A binder at this site has to satisfy two kinds of chemistry: the backbone amides and carbonyls along an exposed strand edge, and the greasy side chains beside it, with charged groups around the rim. The target is a phytanoyl-CoA dioxygenase family protein from a Pseudomonadales bacterium, and the binder is a 69-residue miniprotein. All structures and outcomes here are computed predictions, not assay measurements.

Target sequence: MPGDNAERRDWHVDLPRLPSNCLVGIQVFTFLSDVVPGGGGTLVVAGSHRLLNNGSRVRSRNIKNRLRRLPYFRELMSRESVDRERFLTEPGTAQDPDEGDVSLQVVELCGQPGDVYLTDMRLLHTLAPNATNEPRVMLTHRFVIEEFAHALWDE

Starting binder: MSAEDVKKILEVIVKYLEKGPGEYMAALAEAIKELIKDLDDDEDELLVTFTIKKDDGRTRKIYVILPVK

In silico complex, binder last:
């Protein structure tokens, strides 16, 4: 049964630690089947990487706690039903001490076979349930640039 | 982070993909090469869409959510 009642979301960043202020890789999403809105496509928060681009390492679980202090993410990450359409259609903002006003937009990764999303690996994202009867077939690849890999693990 | 910095990272990824086996990796490398040609420092959009025409007349959409500023 399609609908909003399967809206449990585990927002996260794939990296166990974020390095100090550097781009470390790109995550590529591609499609093997049509993925329509509500069809189980990954949700990402465009711009969220800028809120995580501080000067210190942050573990993934601590990222969620930091973001929940901001009104935009407090609402987005709420256990209560979220107005999905508003987040998907309207940009938001959050104040960052270093970046100033950071523009934010939830993007549902939809597409046709052969379409590609190139995303910063630091983007906050979540898996979404497939509310359709159509199968979702997506591939994802993560590319960590070897010359910068030391930033992921070194202190 | 500038579009030039993003281009350098994408070029490294292209070189990696071109060393890999299979036509899927080669096709992805070609799509990223087309993106590199069009990436612009003046973009401030959160989501940028490129449409690439292939030699067989098909199109491919590349969506970019990367820090260009």
């Amino acid at each position: 049964m399609p609908g909003d009642n399967a809206e449990r979301r585990d927002w996260h960043v794939d990296l166990p630690r974020l390095p100090s202020n550097c781009l470390v890789g790109i995550q590529v999403f591609t499609f093997l089947s049509d993925v329509v809105p509500g069809g189980g496509g990954t949700l990402v928060v465009a711009g969220s990487h800028r809120l995580l681009n501080n000067g210190s390492r942050v573990r993934s679980r601590n990222i969620k706690n930091r973001l929940r202090r901001l009104p935009y993410f407090r609402e987005l990450m709420s256990r209560e039903s979220v107005d999905r359409e508003r987040f998907l259609t309207e940009p938001g903002t959050a104040q960052d001490p270093d970046e100033g006003d950071v523009s934010l937009q939830v993007v549902e990764l939809c597409g046709q076979p052969g379409d590609v999303y190139l995303t910063d690996m630091r983007l906050l994202h979540t898996l979404a349930p497939n509310a359709t009867n159509e199968p979702r077939v997506m591939l994802t690849h993560r590319f960590v640039i070897e010359e910068f890999a030391h930033a992921l693990w070194d202190e | 982070m500038s579009a030039e910095d993003v281009k350098k990272i994408l070029e490294v990824i292209v070189k990696y993909l071109e060393k890999g086996p299979g036509e899927y990796m080669a096709a992805l490398a070609e799509a990223i090469k087309e993106l590199i040609k069009d990436l612009d420092d003046d973009e401030d959009e959160l989501l940028v869409t490129f449409t690439i025409k292939k030699d067989d007349g098909r199109t491919r959409k590349i969506y970019v959510i990367l820090p260009v500023k």

Initially, the binder's second strand pairs with the target's Asp115 to Asp120, its first helix covers the target's Leu23, Ile26, Phe143 and Ile145, and its second helix reaches the target's Leu118 and His141. Each mutant is built from the parent, the best design so far, and compared with it.

The Y16I, R60Q mutant is predicted to keep the parent's affinity. Ile16, in the first helix, touches the target's Phe143 as tyrosine does. Gln60, in the second strand, retains arginine's hydrogen bond to the target's Gly114 backbone. Neither the ring nor the charge appears essential. The parent stays.

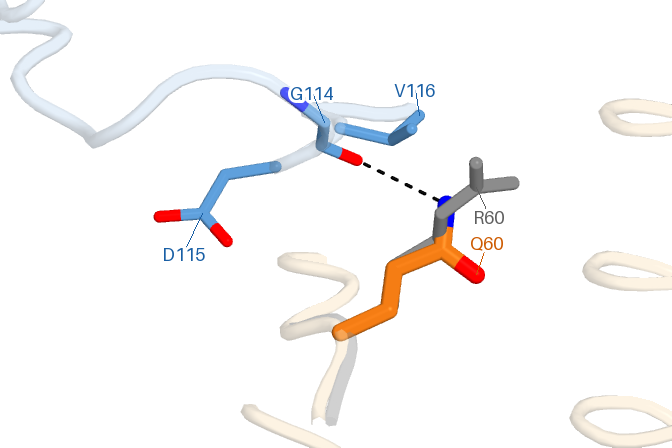
R60Q near the target's Gly114, Asp115 and Val116, with the old side chain gray, the new one orange and target residues blue. In every panel, a dashed line is a polar contact in that particular model; a bond that most other predictions lack is treated as absent in the text.

Grafting Y16R, L46I and I62L onto the parent leaves its modelled grip about unchanged. In the parent, Leu46 in the first strand meets the target's Ala46 and Ser103 to Gln105, while Ile62 touches the target's Leu118. The mutant cannot be placed reliably, so contacts do not explain the tie. It is not kept.

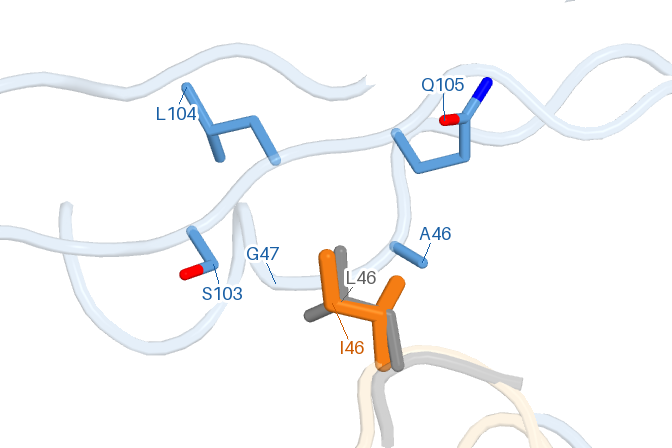
L46I with the target's Ala46, Gly47 and Ser103 to Gln105.

Predicted affinity for the I13V, V64L mutant stays about the same. Shortening the helical Ile13 gives up the target's Ile26 and Ile145 but keeps Phe143, while the longer Leu64 on the strand reaches the target's Leu118 more fully. These shifts may offset each other, and the parent stands.

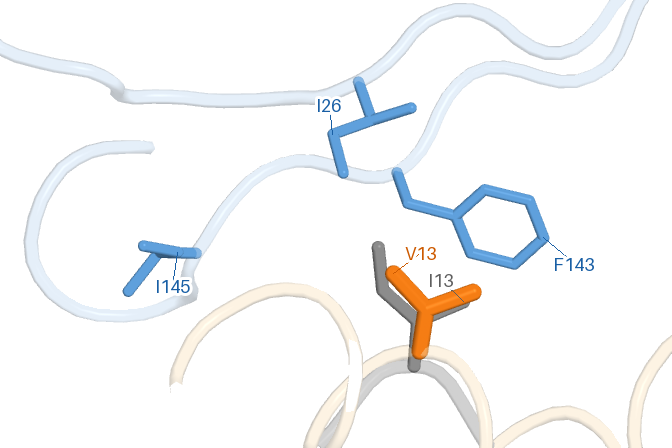
I13V with the target's Ile26, Phe143 and Ile145.

Seemingly, the L10A, L17F, Y63F mutant has lower predicted affinity than the parent. The original side chains touch the target's Ile26, Phe143 and Tyr117, respectively. Alanine may be too small to cover Ile26, but with an uncertain pose and simultaneous replacements, that remains a guess.

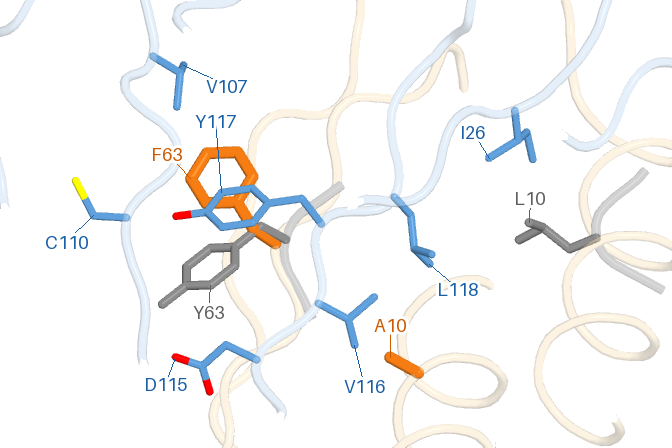
Y63F and L10A among target residues including Ile26, Val116, Tyr117 and Leu118.

The Y24D, I62L, V64F mutant is expected to lose affinity. The parent's Tyr24, in the second helix, touches the target's Thr30 and hydrogen-bonds to its His141. Aspartate offers less reach and an added charge, and Phe64 could crowd the target's Leu118. No dependable pose supports either explanation.

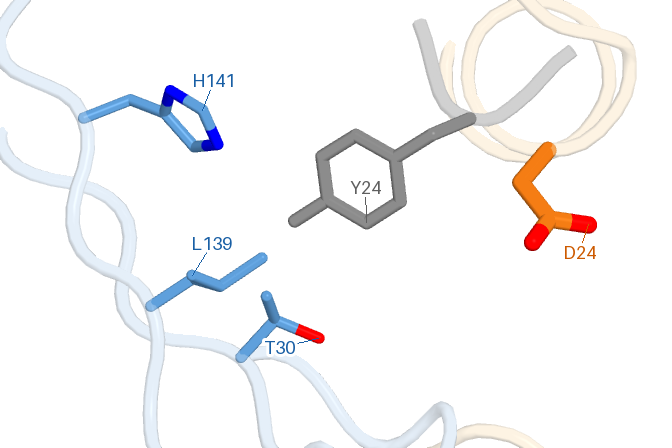
Y24D, laid onto the parent's pose, with the target's Thr30, Leu139 and His141.

Adding L10R, L35T and I65F loosens the modelled grip. The parent's Ile65 pairs through its backbone with the target's Leu118 and Asp120 and nestles against Val107, Thr119 and Leu123. A ring may fit poorly there, while Arg10 and Thr35 put polar groups where leucines face the target's Ile26 and Leu118. The mutant's placement is unresolved.

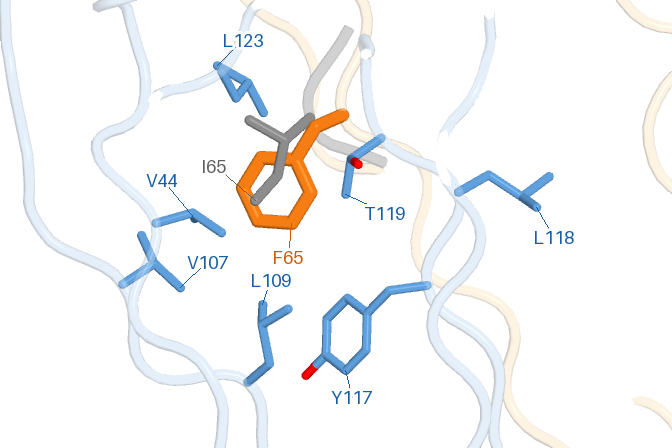
I65F among target residues including Val107, Tyr117, Thr119 and Leu123.

Predicted affinity for the R60N, K61N mutant goes up. Where Arg60 bonds to the target's Gly114 backbone, Asn60 bonds to its Pro113 backbone and Asp115. Asn61 preserves the strand pairing, and the binder's Thr59 gains a backbone hydrogen bond to the target's Gln112. Short amides seem to suit this end of the strand, even though the binder's Tyr24 lets go of the target's His141. The pair is carried forward in a new parent.

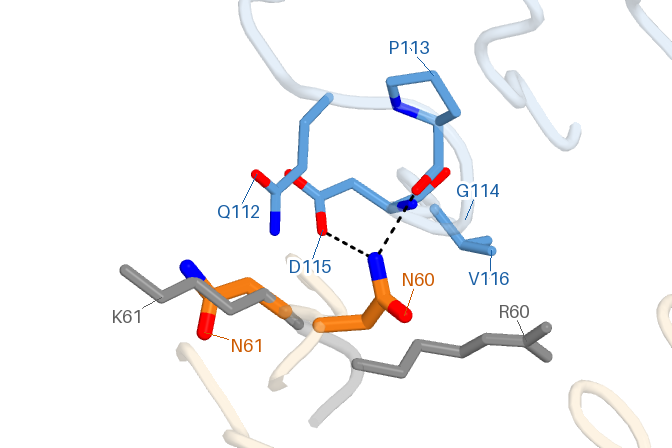
R60N and K61N beside the target's Gln112 to Val116.

The N60D, K69H mutant appears to have lower predicted affinity than this parent. Aspartate lacks asparagine's side-chain hydrogen-bond donor and would put negative charge near the target's Asp115. The terminal Lys69 only grazes the target's Arg50, so position 60 is the likelier cause, although the mutant's pose is uncertain.

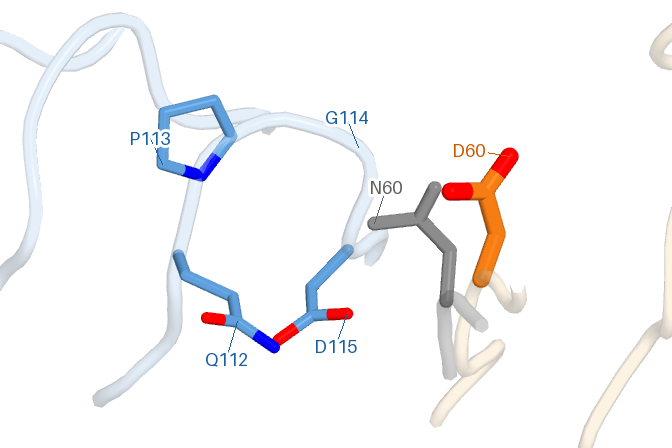
N60D beside the target's Gln112 to Asp115.

The Y16R, K69Q mutant is expected to hold the parent's affinity. Arg16 trades contact with the target's Phe143 for a hydrogen bond to its Val144 backbone, and Gln69 merely brushes its His49 and Arg50. Position 16 seems to tolerate quite different chemistry. Neither replacement is kept.

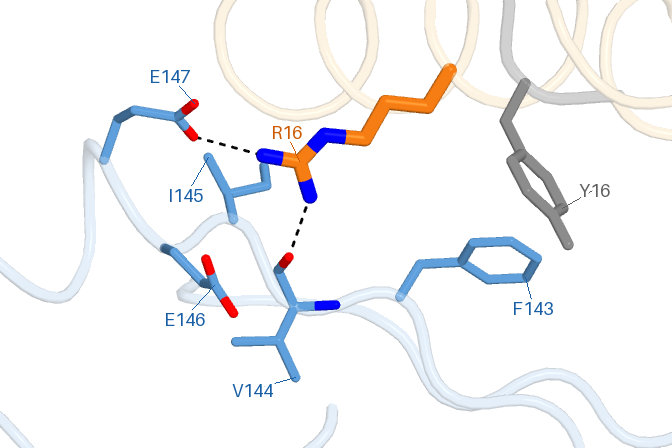
Y16R beside the target's Phe143 to Glu147.

Grafting D5N, Y63H and P67F onto the parent greatly improves its modelled grip. Pro67 touches the target's His49 and Asp120; Phe67 also reaches Ala46, Gly47, Arg50 and Leu123, and its backbone bonds to Asp120 and Arg122. Replacing proline frees a backbone NH, which plausibly helps extend the pairing.

In the first helix, Asp5 has no lasting contact, whereas Asn5 bonds to the target's Leu23 backbone and touches its Ile145. His63 maintains the pairing and the contact with the target's Tyr117. The replacements cannot be credited separately, and all enter the new parent.

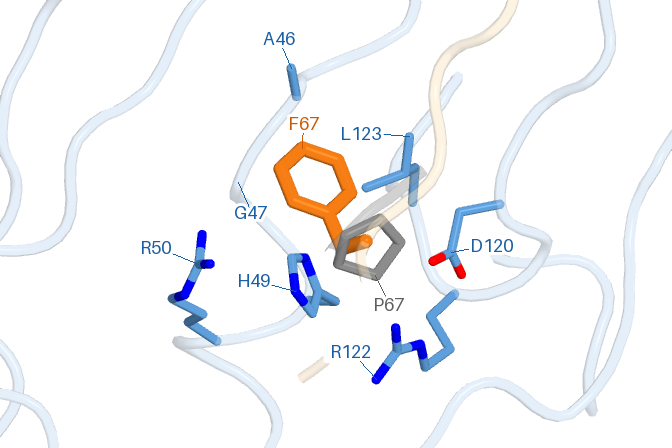
P67F among target residues including Ala46, His49, Arg50, Asp120, Arg122 and Leu123.

Predicted affinity for the K8E, T59V mutant falls sharply. Val59 keeps the backbone bond to the target's Gln112. Lys8 lies just within reach of the target's Glu147, whereas Glu8 makes no stable contact, and the binder's Asn5 loses its partners. Repulsion between the glutamates may unsettle the first helix.

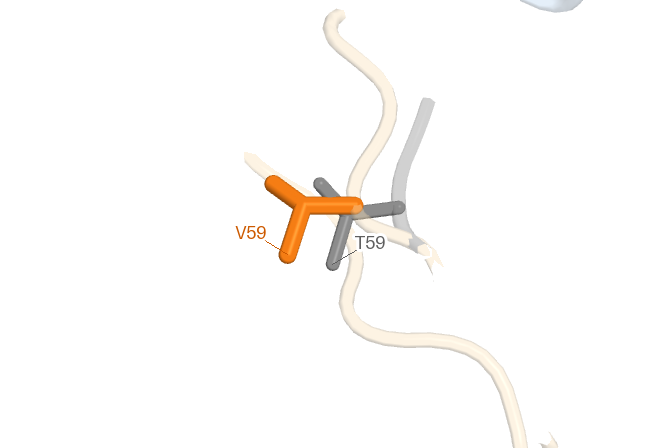
T59V, with no target residue close enough to be drawn.

Seemingly, the S2N, V6R mutant has far lower predicted affinity than the parent. Asn2 retains serine's bond to the target's Asn21 backbone, and Arg6 still touches its Leu23. However, the binder's Asn5 loses its hydrogen bond and its Ile9 leaves the target's Phe143. A long, charged side chain may seat the helix less well than compact valine.

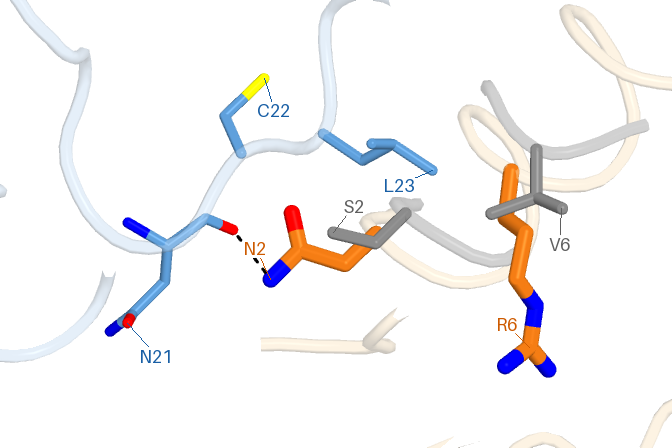
S2N and V6R beside the target's Asn21, Cys22 and Leu23.

The V64Y, I65E, L66Y mutant is expected to lose much of its affinity. In the parent, Ile65 lies against the target's Val107, Tyr117 and Thr119, and Leu66 against its Ile26, Thr119 and Asp120. A carboxylate flanked by bulky rings probably suits this largely nonpolar stretch poorly, but no reliable pose emerges.

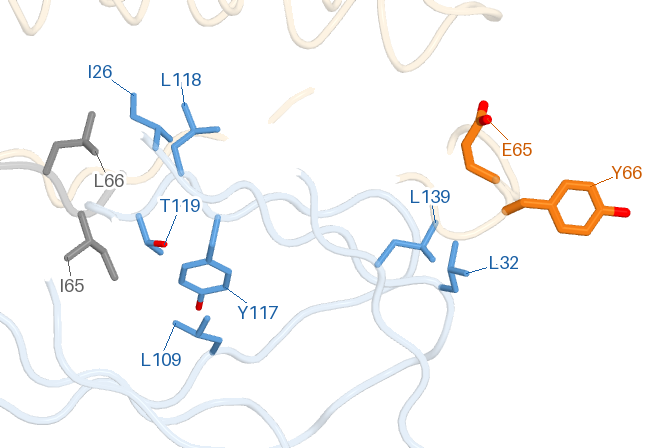
I65E and L66Y, laid onto the parent's pose, with target residues including Ile26 and Tyr117 to Thr119.

Adding L46V, D55S and T59E tightens the modelled grip. Positions 46 and 55 have no persistent target contact before or after, and Glu59 makes the same backbone bond to the target's Gln112 as threonine. The contacts do not account for the gain. This mutant becomes the parent.

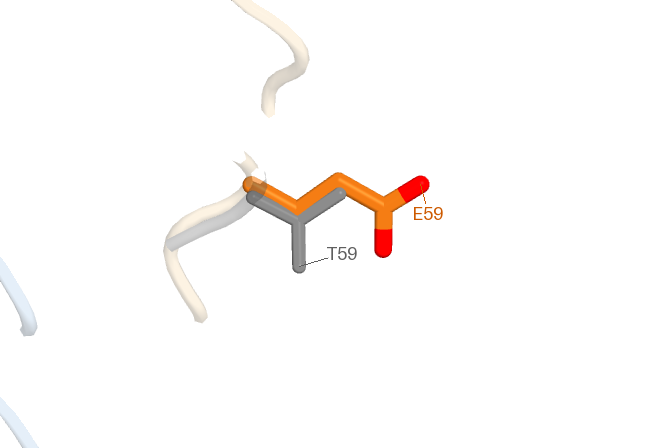
T59E, with no target residue near enough to be shown.

Predicted affinity for the V6K, E45D mutant drops steeply. Asp45, in the first strand, preserves glutamate's salt bridge with the target's Arg50, though the neighboring Asp44 loses its own. Lys6 gives up valine's contact with the target's Leu23, and the binder's Ile9 and Leu10 lose Phe143 and Ile26. As with arginine, a long cation seems ill suited to position 6.

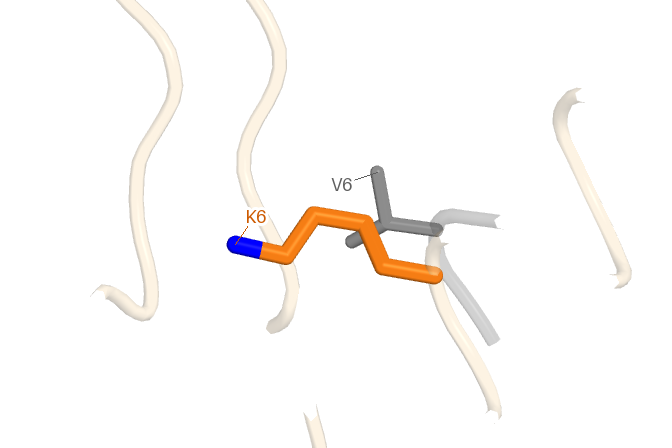
V6K, with the parent laid onto the new pose and no target residue close enough to be drawn.

The N5Q, N61R, L66Q mutant appears to have much lower predicted affinity than the parent. Gln5 loses asparagine's contacts with the target's Leu23 and Ile145, perhaps because it is too long. Arg61 keeps the backbone pairing, but as the binder shifts, the polar Gln66 leaves leucine's place by the target's Ile26 for Ala46 and His49.

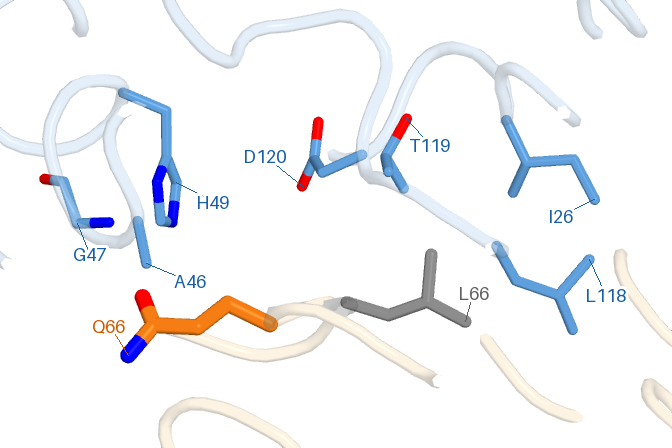
L66Q among target residues including Ile26, Ala46, His49, Thr119 and Asp120.

The L10H, E45N, H63F mutant is predicted to lose a great deal of affinity. His10 gives up the target's Ile26, and neutral Asn45 loses the salt bridge with its Arg50. Phe63 stays paired and still touches the target's Tyr117, but the pose moves and the first helix loses contacts with the target's Leu23. The lost nonpolar cover and charge pair are both plausible causes.

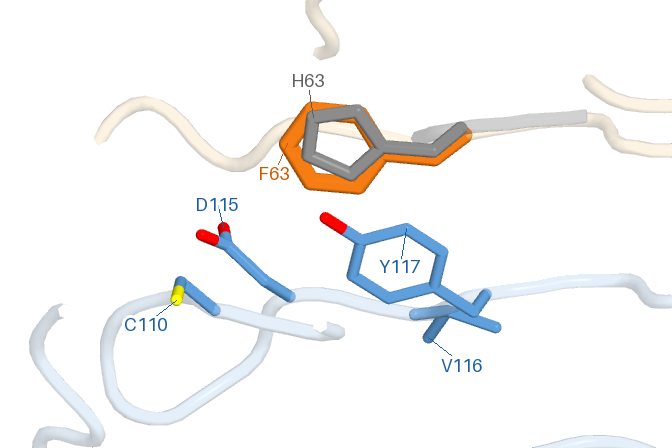
H63F with the target's Cys110, Asp115, Val116 and Tyr117.

The best design overall is the L46V, D55S, T59E mutant, which also inherits R60N, K61N, D5N, Y63H and P67F. It has a confidently modelled interface and is predicted to bind far better than the starting design.

Final binder: MSAENVKKILEVIVKYLEKGPGEYMAALAEAIKELIKDLDDDEDEVLVTFTIKKSDGRENNIHVILFVK

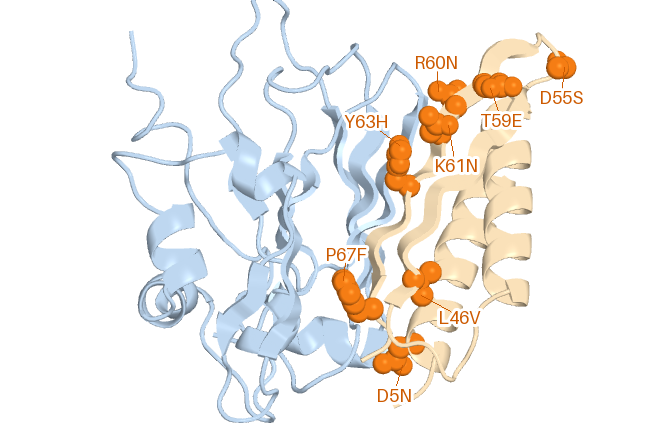
The final complex, with the target pale blue, the binder pale orange and side chains that differ from the start as orange spheres.

Since replacements always come in groups, preferences at single positions are inferences. The predictions favor a binder strand paired along the target's Asp115 to Asp120, with a short neutral amide at position 60, aliphatic residues at 65 and 66, and phenylalanine instead of proline at 67, beside the target's His49 and Leu123. They also favor Asn5 bonded to the target's Leu23 backbone, a nonpolar helix face of Val6, Ile9, Leu10 and Ile13 over the target's Leu23, Ile26, Phe143 and Ile145, and acidic residues at 44 and 45 facing its Arg50.

Binder position 16 appears permissive. The predictions argue against long cations at 6, small or polar residues at 10, polar or bulky ones at 65 and 66, and negative charge at 8 or 60, near the target's Glu147 and Asp115.